# Side-chain swaps in a minibinder against an ArsR-type protein

The binder covers a mostly helical surface on its target, an HTH arsR-type domain-containing protein from an Acidobacteriota bacterium. Two stretches of the target chain form this surface, presenting nonpolar side chains among charged and polar ones.

Target sequence: MHENESTAHKVGSSLNAHQRAAAFPARERPTRVHNVRRKTTLKRPRPAGAAETAKAENRICEMQVRICKALANTTRLRMLDLLGKKAYTVSGLQAELGVPLANVSVQLATLRSAGVVVTEKKGRQVYCSLALPEVRQACHFIRQVLKAQVRKTQSLHI

Starting binder, 94 residues: DDDDKDILVFIIFQALFLLIILRLLREELKKGDGEDEEEYKEIIAVLREILKKMKQMFAEYKAKKDNDDDDEKEEEEKKLEEAFKEIDEMLKDL

This is the structural model for those sequences.
Amino acid sequence: MHENESTAHKVGSSLNAHQRAAAFPARERPTRVHNVRRKTTLKRPRPAGAAETAKAENRICEMQVRICKALANTTRLRMLDLLGKKAYTVSGLQAELGVPLANVSVQLATLRSAGVVVTEKKGRQVYCSLALPEVRQACHFIRQVLKAQVRKTQSLHI
Amino acid sequence: DDDDKDILVFIIFQALFLLIILRLLREELKKGDGEDEEEYKEIIAVLREILKKMKQMFAEYKAKKDNDDDDEKEEEEKKLEEAFKEIDEMLKDL
Repeated sequence: MHENESTAHKVGSSLNAHQRAAAFPARERPTRVHNVRRKTTLKRPRPAGAAETAKAENRICEMQVRICKALANTTRLRMLDLLGKKAYTVSGLQAELGVPLANVSVQLATLRSAGVVVTEKKGRQVYCSLALPEVRQACHFIRQVLKAQVRKTQSLHI
Repeated sequence: DDDDKDILVFIIFQALFLLIILRLLREELKKGDGEDEEEYKEIIAVLREILKKMKQMFAEYKAKKDNDDDDEKEEEEKKLEEAFKEIDEMLKDL
């Protein structure tokens, strides 16, 4: 059955001519028009999306790196644990973490810049909460794996 | 012996990151929609293929694992199925 629509015009030739395609369908354009005496043996459009797919994959990796960089700090991991339980004011985070307010502010700005937390002003106070609960779930899952292996890389006093 | 658990852990991490990526992408689409729409369609297409591969890996994991009663594995499998459902819903909205 079926179909495949495979390449009814096989032929491929293996010579890959470069073809630049925009973000929408690949636009194949021969560089010269007269080079066919009668039949152009290979006018085949490049598969749409080959270059665009590689670009999309890179952009996805860049988004992953952004999240991973936001997680690479013990104070920020402790902040995520607290924010997974409820929203906090900045001073509430400081009280739970026991570090200088300037440190809390810097770490919170990093988490906000990565899109991991959001803030909302209520009256004169600013409350922080998780925008991406899946980030905390991933961190928690990593800790469960470490506990199961009975290994300690560092004490996590969050 | 522990290969089944390693495969499940891998799929779970990928599902969590896929959810994170989809939420970030949705926020970008809300902010500057319009001129990059074709680029976002390509990104979404790649994410759909990733989800398809993850579902295939999970189906192969379920077909090969022994029939066991590990409650921890069953709980994690259920969480993964919920994540797949949420990913499917987010992709429909995009």

The binder's first helix lies across target Met63, Ile67, Ala138 and Phe141. Its second meets target Ala56, Arg59 and Ile60, and its third passes target Glu134 and Phe141. All structures and binding effects here are computed rather than measured, and may be mistaken. Each variant is compared with its parent, the best design so far.

## I21V

Q: What happens when binder Ile21, in the first helix, becomes valine?

A: The swap is predicted to diminish binding. Ile21 rests against target Met63 and Gln64, whereas valine, one carbon smaller, reaches only Met63. The binder also shifts, and its Phe17 loses contact with target Cys68, suggesting that Ile21 helps seat the helix.

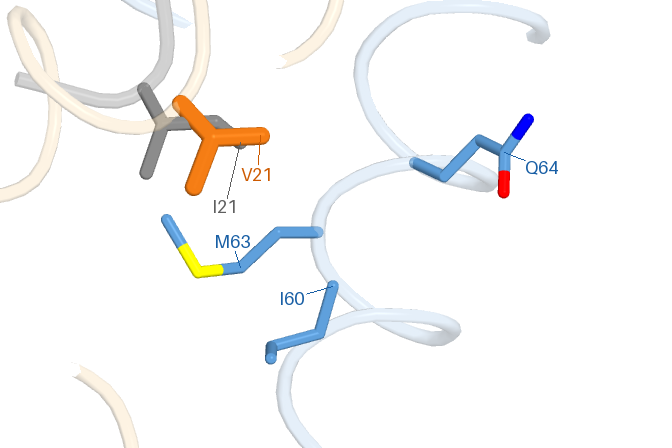
I21V beside target Ile60, Met63 and Gln64, with the old side chain gray, the new one orange and target residues blue. Throughout, dashed lines are the polar contacts of just the one model drawn; some don't hold up in repeat predictions, and the text doesn't count them.

## E42A

Q: How does alanine compare with binder Glu42 in the second helix?

A: It is predicted to be harmless but no improvement, so Glu42 stays. Glutamate lies against target Ala56 and the like-charged Glu52, while alanine only grazes them. Relief from repulsion may be offset by lost packing.

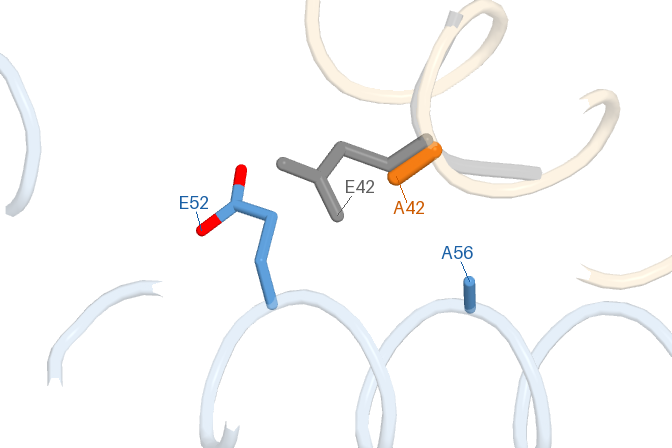
E42A near target Glu52 and Ala56, with the old binder overlaid on the new pose.

## L16F, F17N, E42I and I43F

Q: What follows from L16F and F17N in the binder's first helix, with E42I and I43F in its second?

A: The combination is predicted to destabilize the complex greatly. In the parent, Leu16 meets target Glu134, Gln137 and Ala138, and Phe17 meets target Gln64, Ile67 and Cys68. Binder Glu42 and Ile43 both touch target Ala56. The variant cannot be placed reliably. Asparagine may leave a nonpolar patch uncovered, or the new rings may crowd the interface, but no single swap can be blamed.

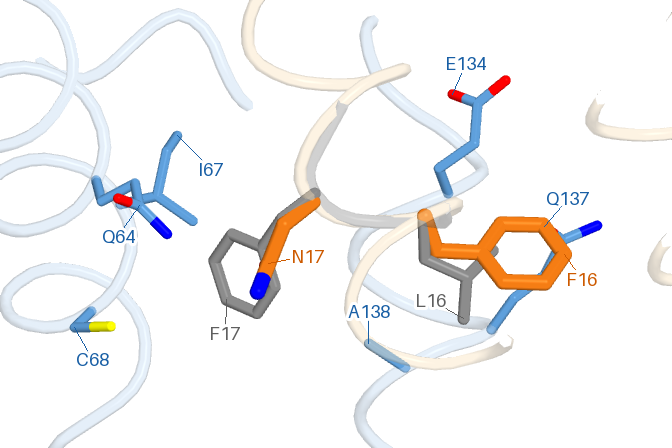
L16F and F17N overlaid on the parent's pose, beside target Gln64, Ile67, Cys68, Glu134, Gln137 and Ala138.

## L47P

Q: What does proline do in place of binder Leu47?

A: It is predicted to be very harmful. Leucine leans on target Ile60 from the second helix, and with proline the binding arrangement becomes uncertain. Proline lacks the backbone hydrogen used in helical hydrogen bonds, so it probably distorts the helix as well as removing leucine's contact.

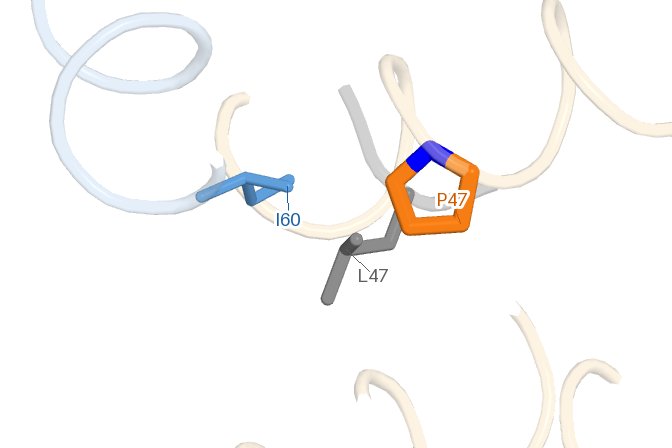
L47P next to target Ile60.

## V46L

Q: How does the binder fare with leucine replacing its Val46?

A: Binding is predicted to diminish sharply. Valine, also in the second helix, sits against target Glu57 and Ile60, while the variant has no dependable placement. Leucine is nonpolar too and generally suits helices, so its longer reach into a tight space is the likelier problem.

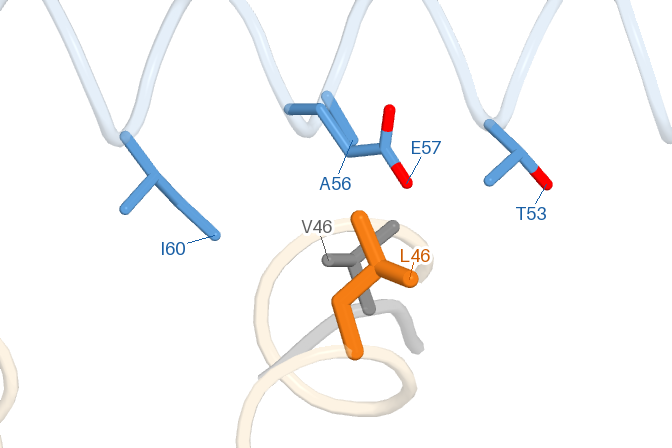
V46L among target Thr53, Ala56, Glu57 and Ile60.

## L24F, E28R, L47A and E86L

Q: What is the joint effect of L24F, E28R, L47A and E86L, spread over the binder's three helices?

A: They are predicted to destabilize the complex severely. Binder Leu24 originally touches target Met63, Ile67 and Leu132, Glu28 forms a salt bridge with target Arg59, and Leu47 meets target Ile60. The new contacts are unresolved. Charge reversal and altered packing may outweigh any benefit of removing binder Glu86's charge near target Glu134.

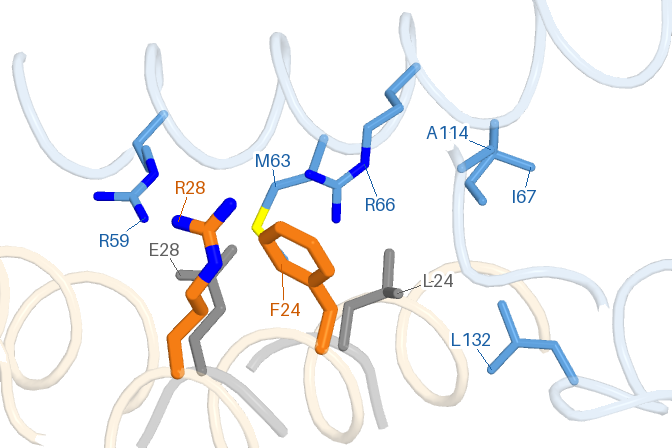
L24F and E28R overlaid on the parent's pose, near target Arg59, Met63, Arg66, Ile67 and Leu132.

## I21E

Q: What if binder Ile21 becomes glutamate?

A: This is predicted to be very harmful. No trustworthy arrangement emerges to show what replaces isoleucine's contacts with target Met63 and Gln64. A plausible cost is drawing a charged group out of water and against a largely nonpolar surface.

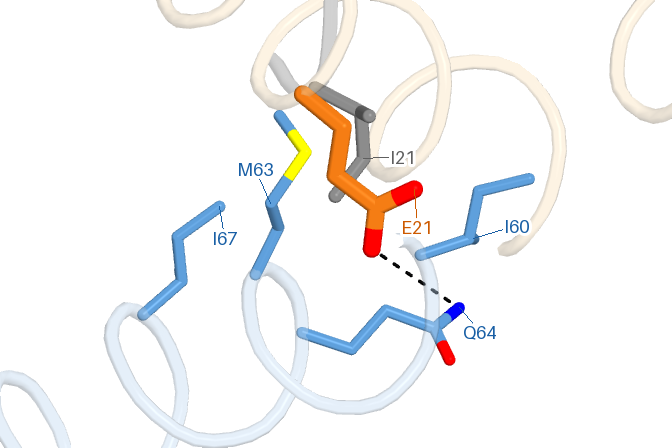
I21E beside target Ile60, Met63, Gln64 and Ile67.

## I21Y

Q: And if binder Ile21 becomes tyrosine?

A: The swap is predicted to diminish binding. The ring's position is uncertain, but it may be too bulky for isoleucine's place beside target Met63. Taken with valine and glutamate, this suggests that both size and nonpolar character matter here.

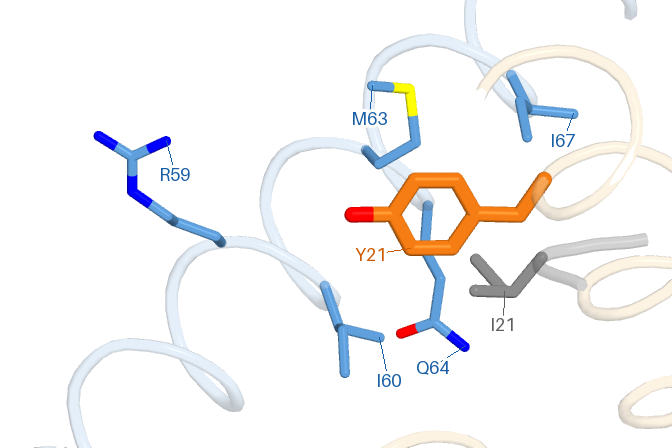
I21Y among target Arg59, Ile60, Met63, Gln64 and Ile67.

## I12T, R23E, E38F and E86Q

Q: How does the binder respond to I12T, R23E, E38F and E86Q together?

A: The set is predicted to destabilize the complex. In the parent, Ile12 touches target Phe141, Arg23 pairs with target Glu134, Glu86 lies near that same glutamate, and Glu38 makes no lasting target contact. The variant's docking is unclear. Threonine offers less nonpolar surface and Glu23 could repel target Glu134, though these effects cannot be separated.

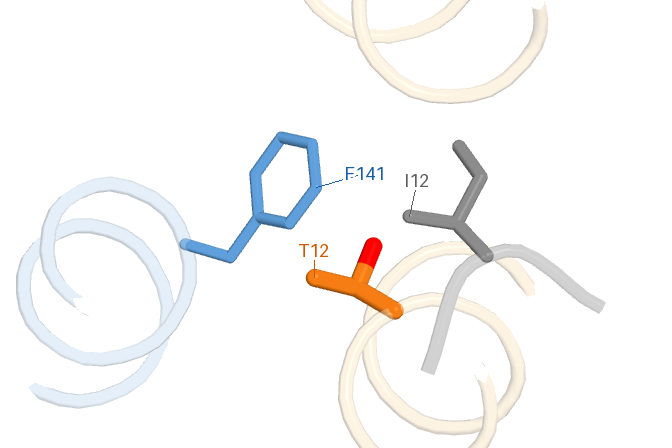
I12T next to target Phe141.

## F13I

Q: What comes of exchanging binder Phe13, in the first helix, for isoleucine?

A: The swap is predicted to boost binding, and this variant becomes the parent. Phenylalanine contacts target Ala138 and Ile142, whereas isoleucine contacts target Phe141 and Ile142. The smaller, branched side chain may fit better beside the target's ring while keeping the patch nonpolar.

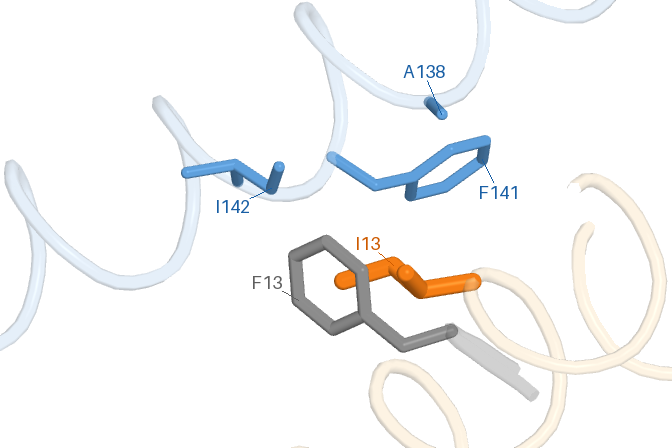
F13I beside target Ala138, Phe141 and Ile142.

## I13N, L16D, L25M and E28N

Q: What do I13N, L16D, L25M and E28N do along the binder's first helix?

A: They are predicted to diminish binding greatly. The parent's Ile13 and Leu16 both touch target Phe141, its Leu25 brushes target Met63, and its Glu28 pairs with target Arg59. The variant cannot be positioned with confidence. Likely contributors include polar groups facing a nonpolar patch, aspartate near target Glu134, and loss of the salt bridge.

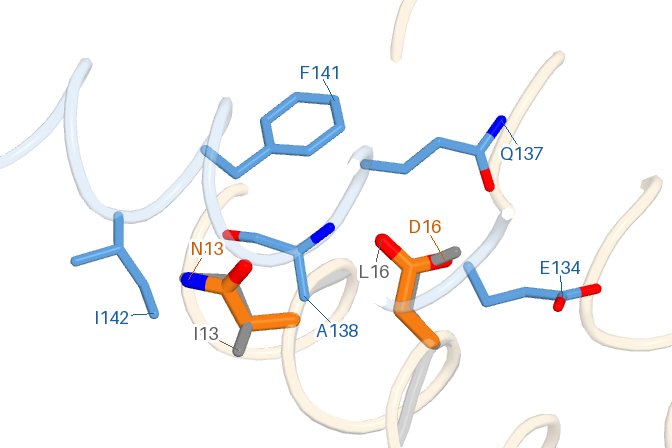
I13N and L16D overlaid on the parent's pose, near target Glu134, Gln137, Ala138, Phe141 and Ile142.

## L16M

Q: How does methionine serve in place of binder Leu16?

A: It is predicted to be harmful, so the parent stays. Methionine keeps leucine's contacts with target Glu134, Gln137 and Ala138 but loses target Phe141. Branched leucine may cover that ring better than a flexible, unbranched chain does.

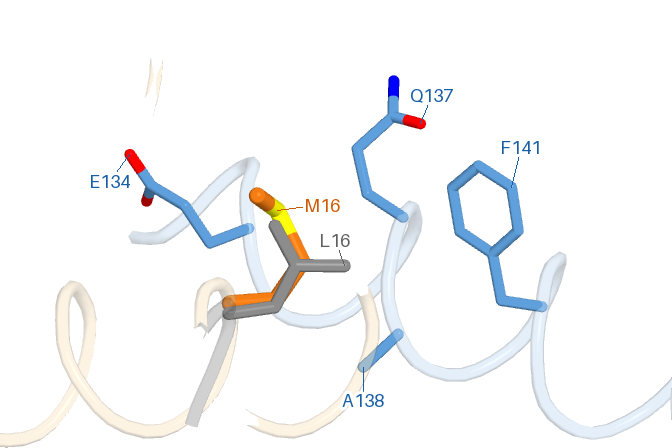
L16M beside target Glu134, Gln137, Ala138 and Phe141.

## R23K

Q: What happens when binder Arg23, in the first helix, becomes lysine?

A: The swap is predicted to stabilize the complex and is carried forward. Both side chains lie against target Leu132 and Glu134 and form a salt bridge with the latter. The contacts do not explain the gain.

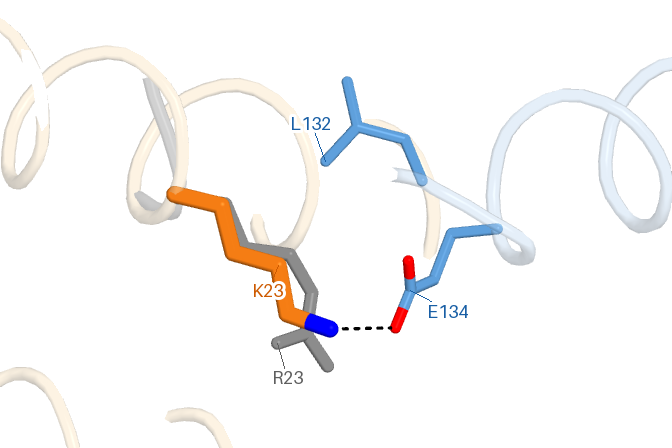
R23K next to target Leu132 and Glu134.

## D6I, I7R, V9N and L16M

Q: What results from combining D6I, I7R, V9N and L16M in the binder's first helix?

A: The set is predicted to be helpful, and all four swaps enter the parent. Binder Asp6 only skims target Lys152, whereas Ile6 settles against target Ala148. Position 7 has no steady target contact before or after, Asn9 keeps valine's contact with target Phe141, and Met16 again loses that ring.

Elsewhere, binder Asp2 and Asp3 gain salt bridges to target Arg151 and Lys152, respectively, and binder Lys79 gains a hydrogen bond to target Gln137. Binder Glu28 loses a bridge to target Arg66. Added contact near the start of the helix may explain the improvement, but no individual swap earns the credit, and L16M alone is predicted to harm the earlier parent.

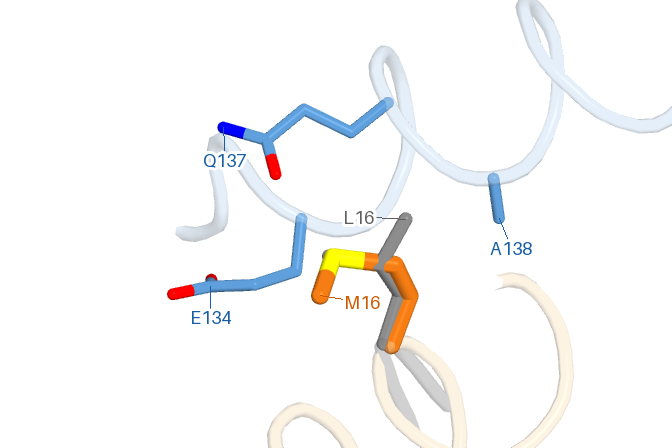
L16M beside target Glu134, Gln137 and Ala138, with the old binder overlaid on the new pose.

## E42A

Q: How does replacing binder Glu42 with alanine affect this parent?

A: Binding is predicted to stay about the same, and the swap is not kept. Glutamate now touches target Glu52, Thr53 and Ala56 and hydrogen-bonds to Thr53, while alanine scarcely reaches Glu52 and Ala56. Those glutamate contacts appear to bring little net benefit.

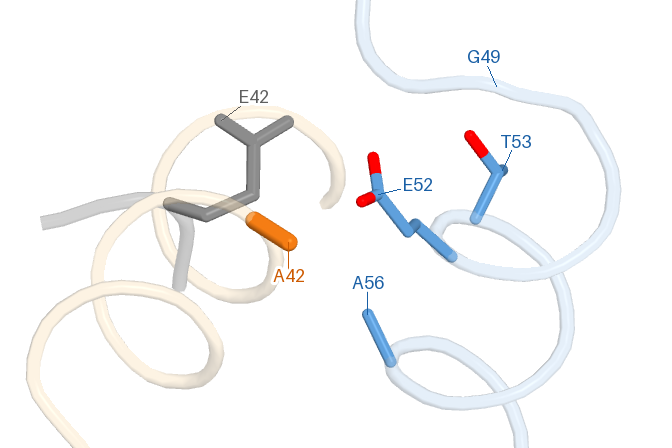
E42A near target Gly49, Glu52, Thr53 and Ala56.

## The final design

The best design carries D6I, I7R, V9N, F13I, L16M and R23K, which together are predicted to boost binding greatly over the start.

Final sequence: DDDDKIRLNFIIIQAMFLLIILKLLREELKKGDGEDEEEYKEIIAVLREILKKMKQMFAEYKAKKDNDDDDEKEEEEKKLEEAFKEIDEMLKDL

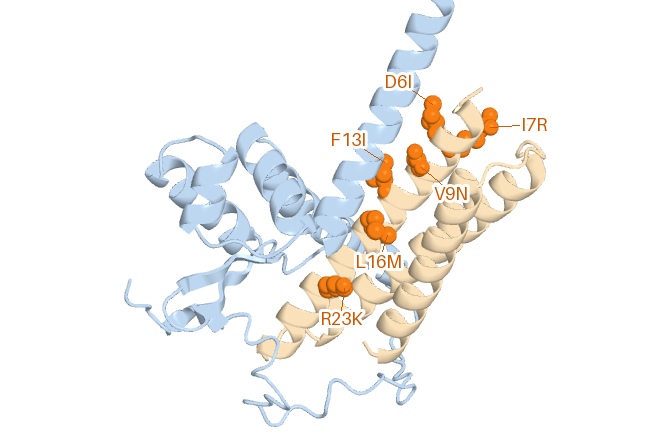
The final complex, with the target pale blue, the binder pale orange and side chains that differ from the start as orange spheres.

## What this target wants

The predictions favor a largely nonpolar face on the binder's first helix. Isoleucine is preferred to phenylalanine at position 13, against target Phe141 and Ile142, and to valine, glutamate or tyrosine at 21, against target Met63. Binder Phe17, Ile20 and Leu24 cover target Ile67, though none is tested alone. At binder position 16, leucine outdoes methionine in isolation. On the second helix, Ile43, compact Val46 and Leu47 cover target Ile60, while position 42 accepts glutamate or alanine.

Around this core, the favored design pairs opposite charges: binder Lys23 with target Glu134, binder Glu28 and Glu39 with target Arg59, and binder Asp2 and Asp3 with target Arg151 and Lys152. The predictions argue most clearly against glutamate at binder position 21, leucine at 46 and proline at 47. Combined swaps also suggest avoiding charge reversals at 23 and 28 and strongly polar side chains at 13, 16 and 17.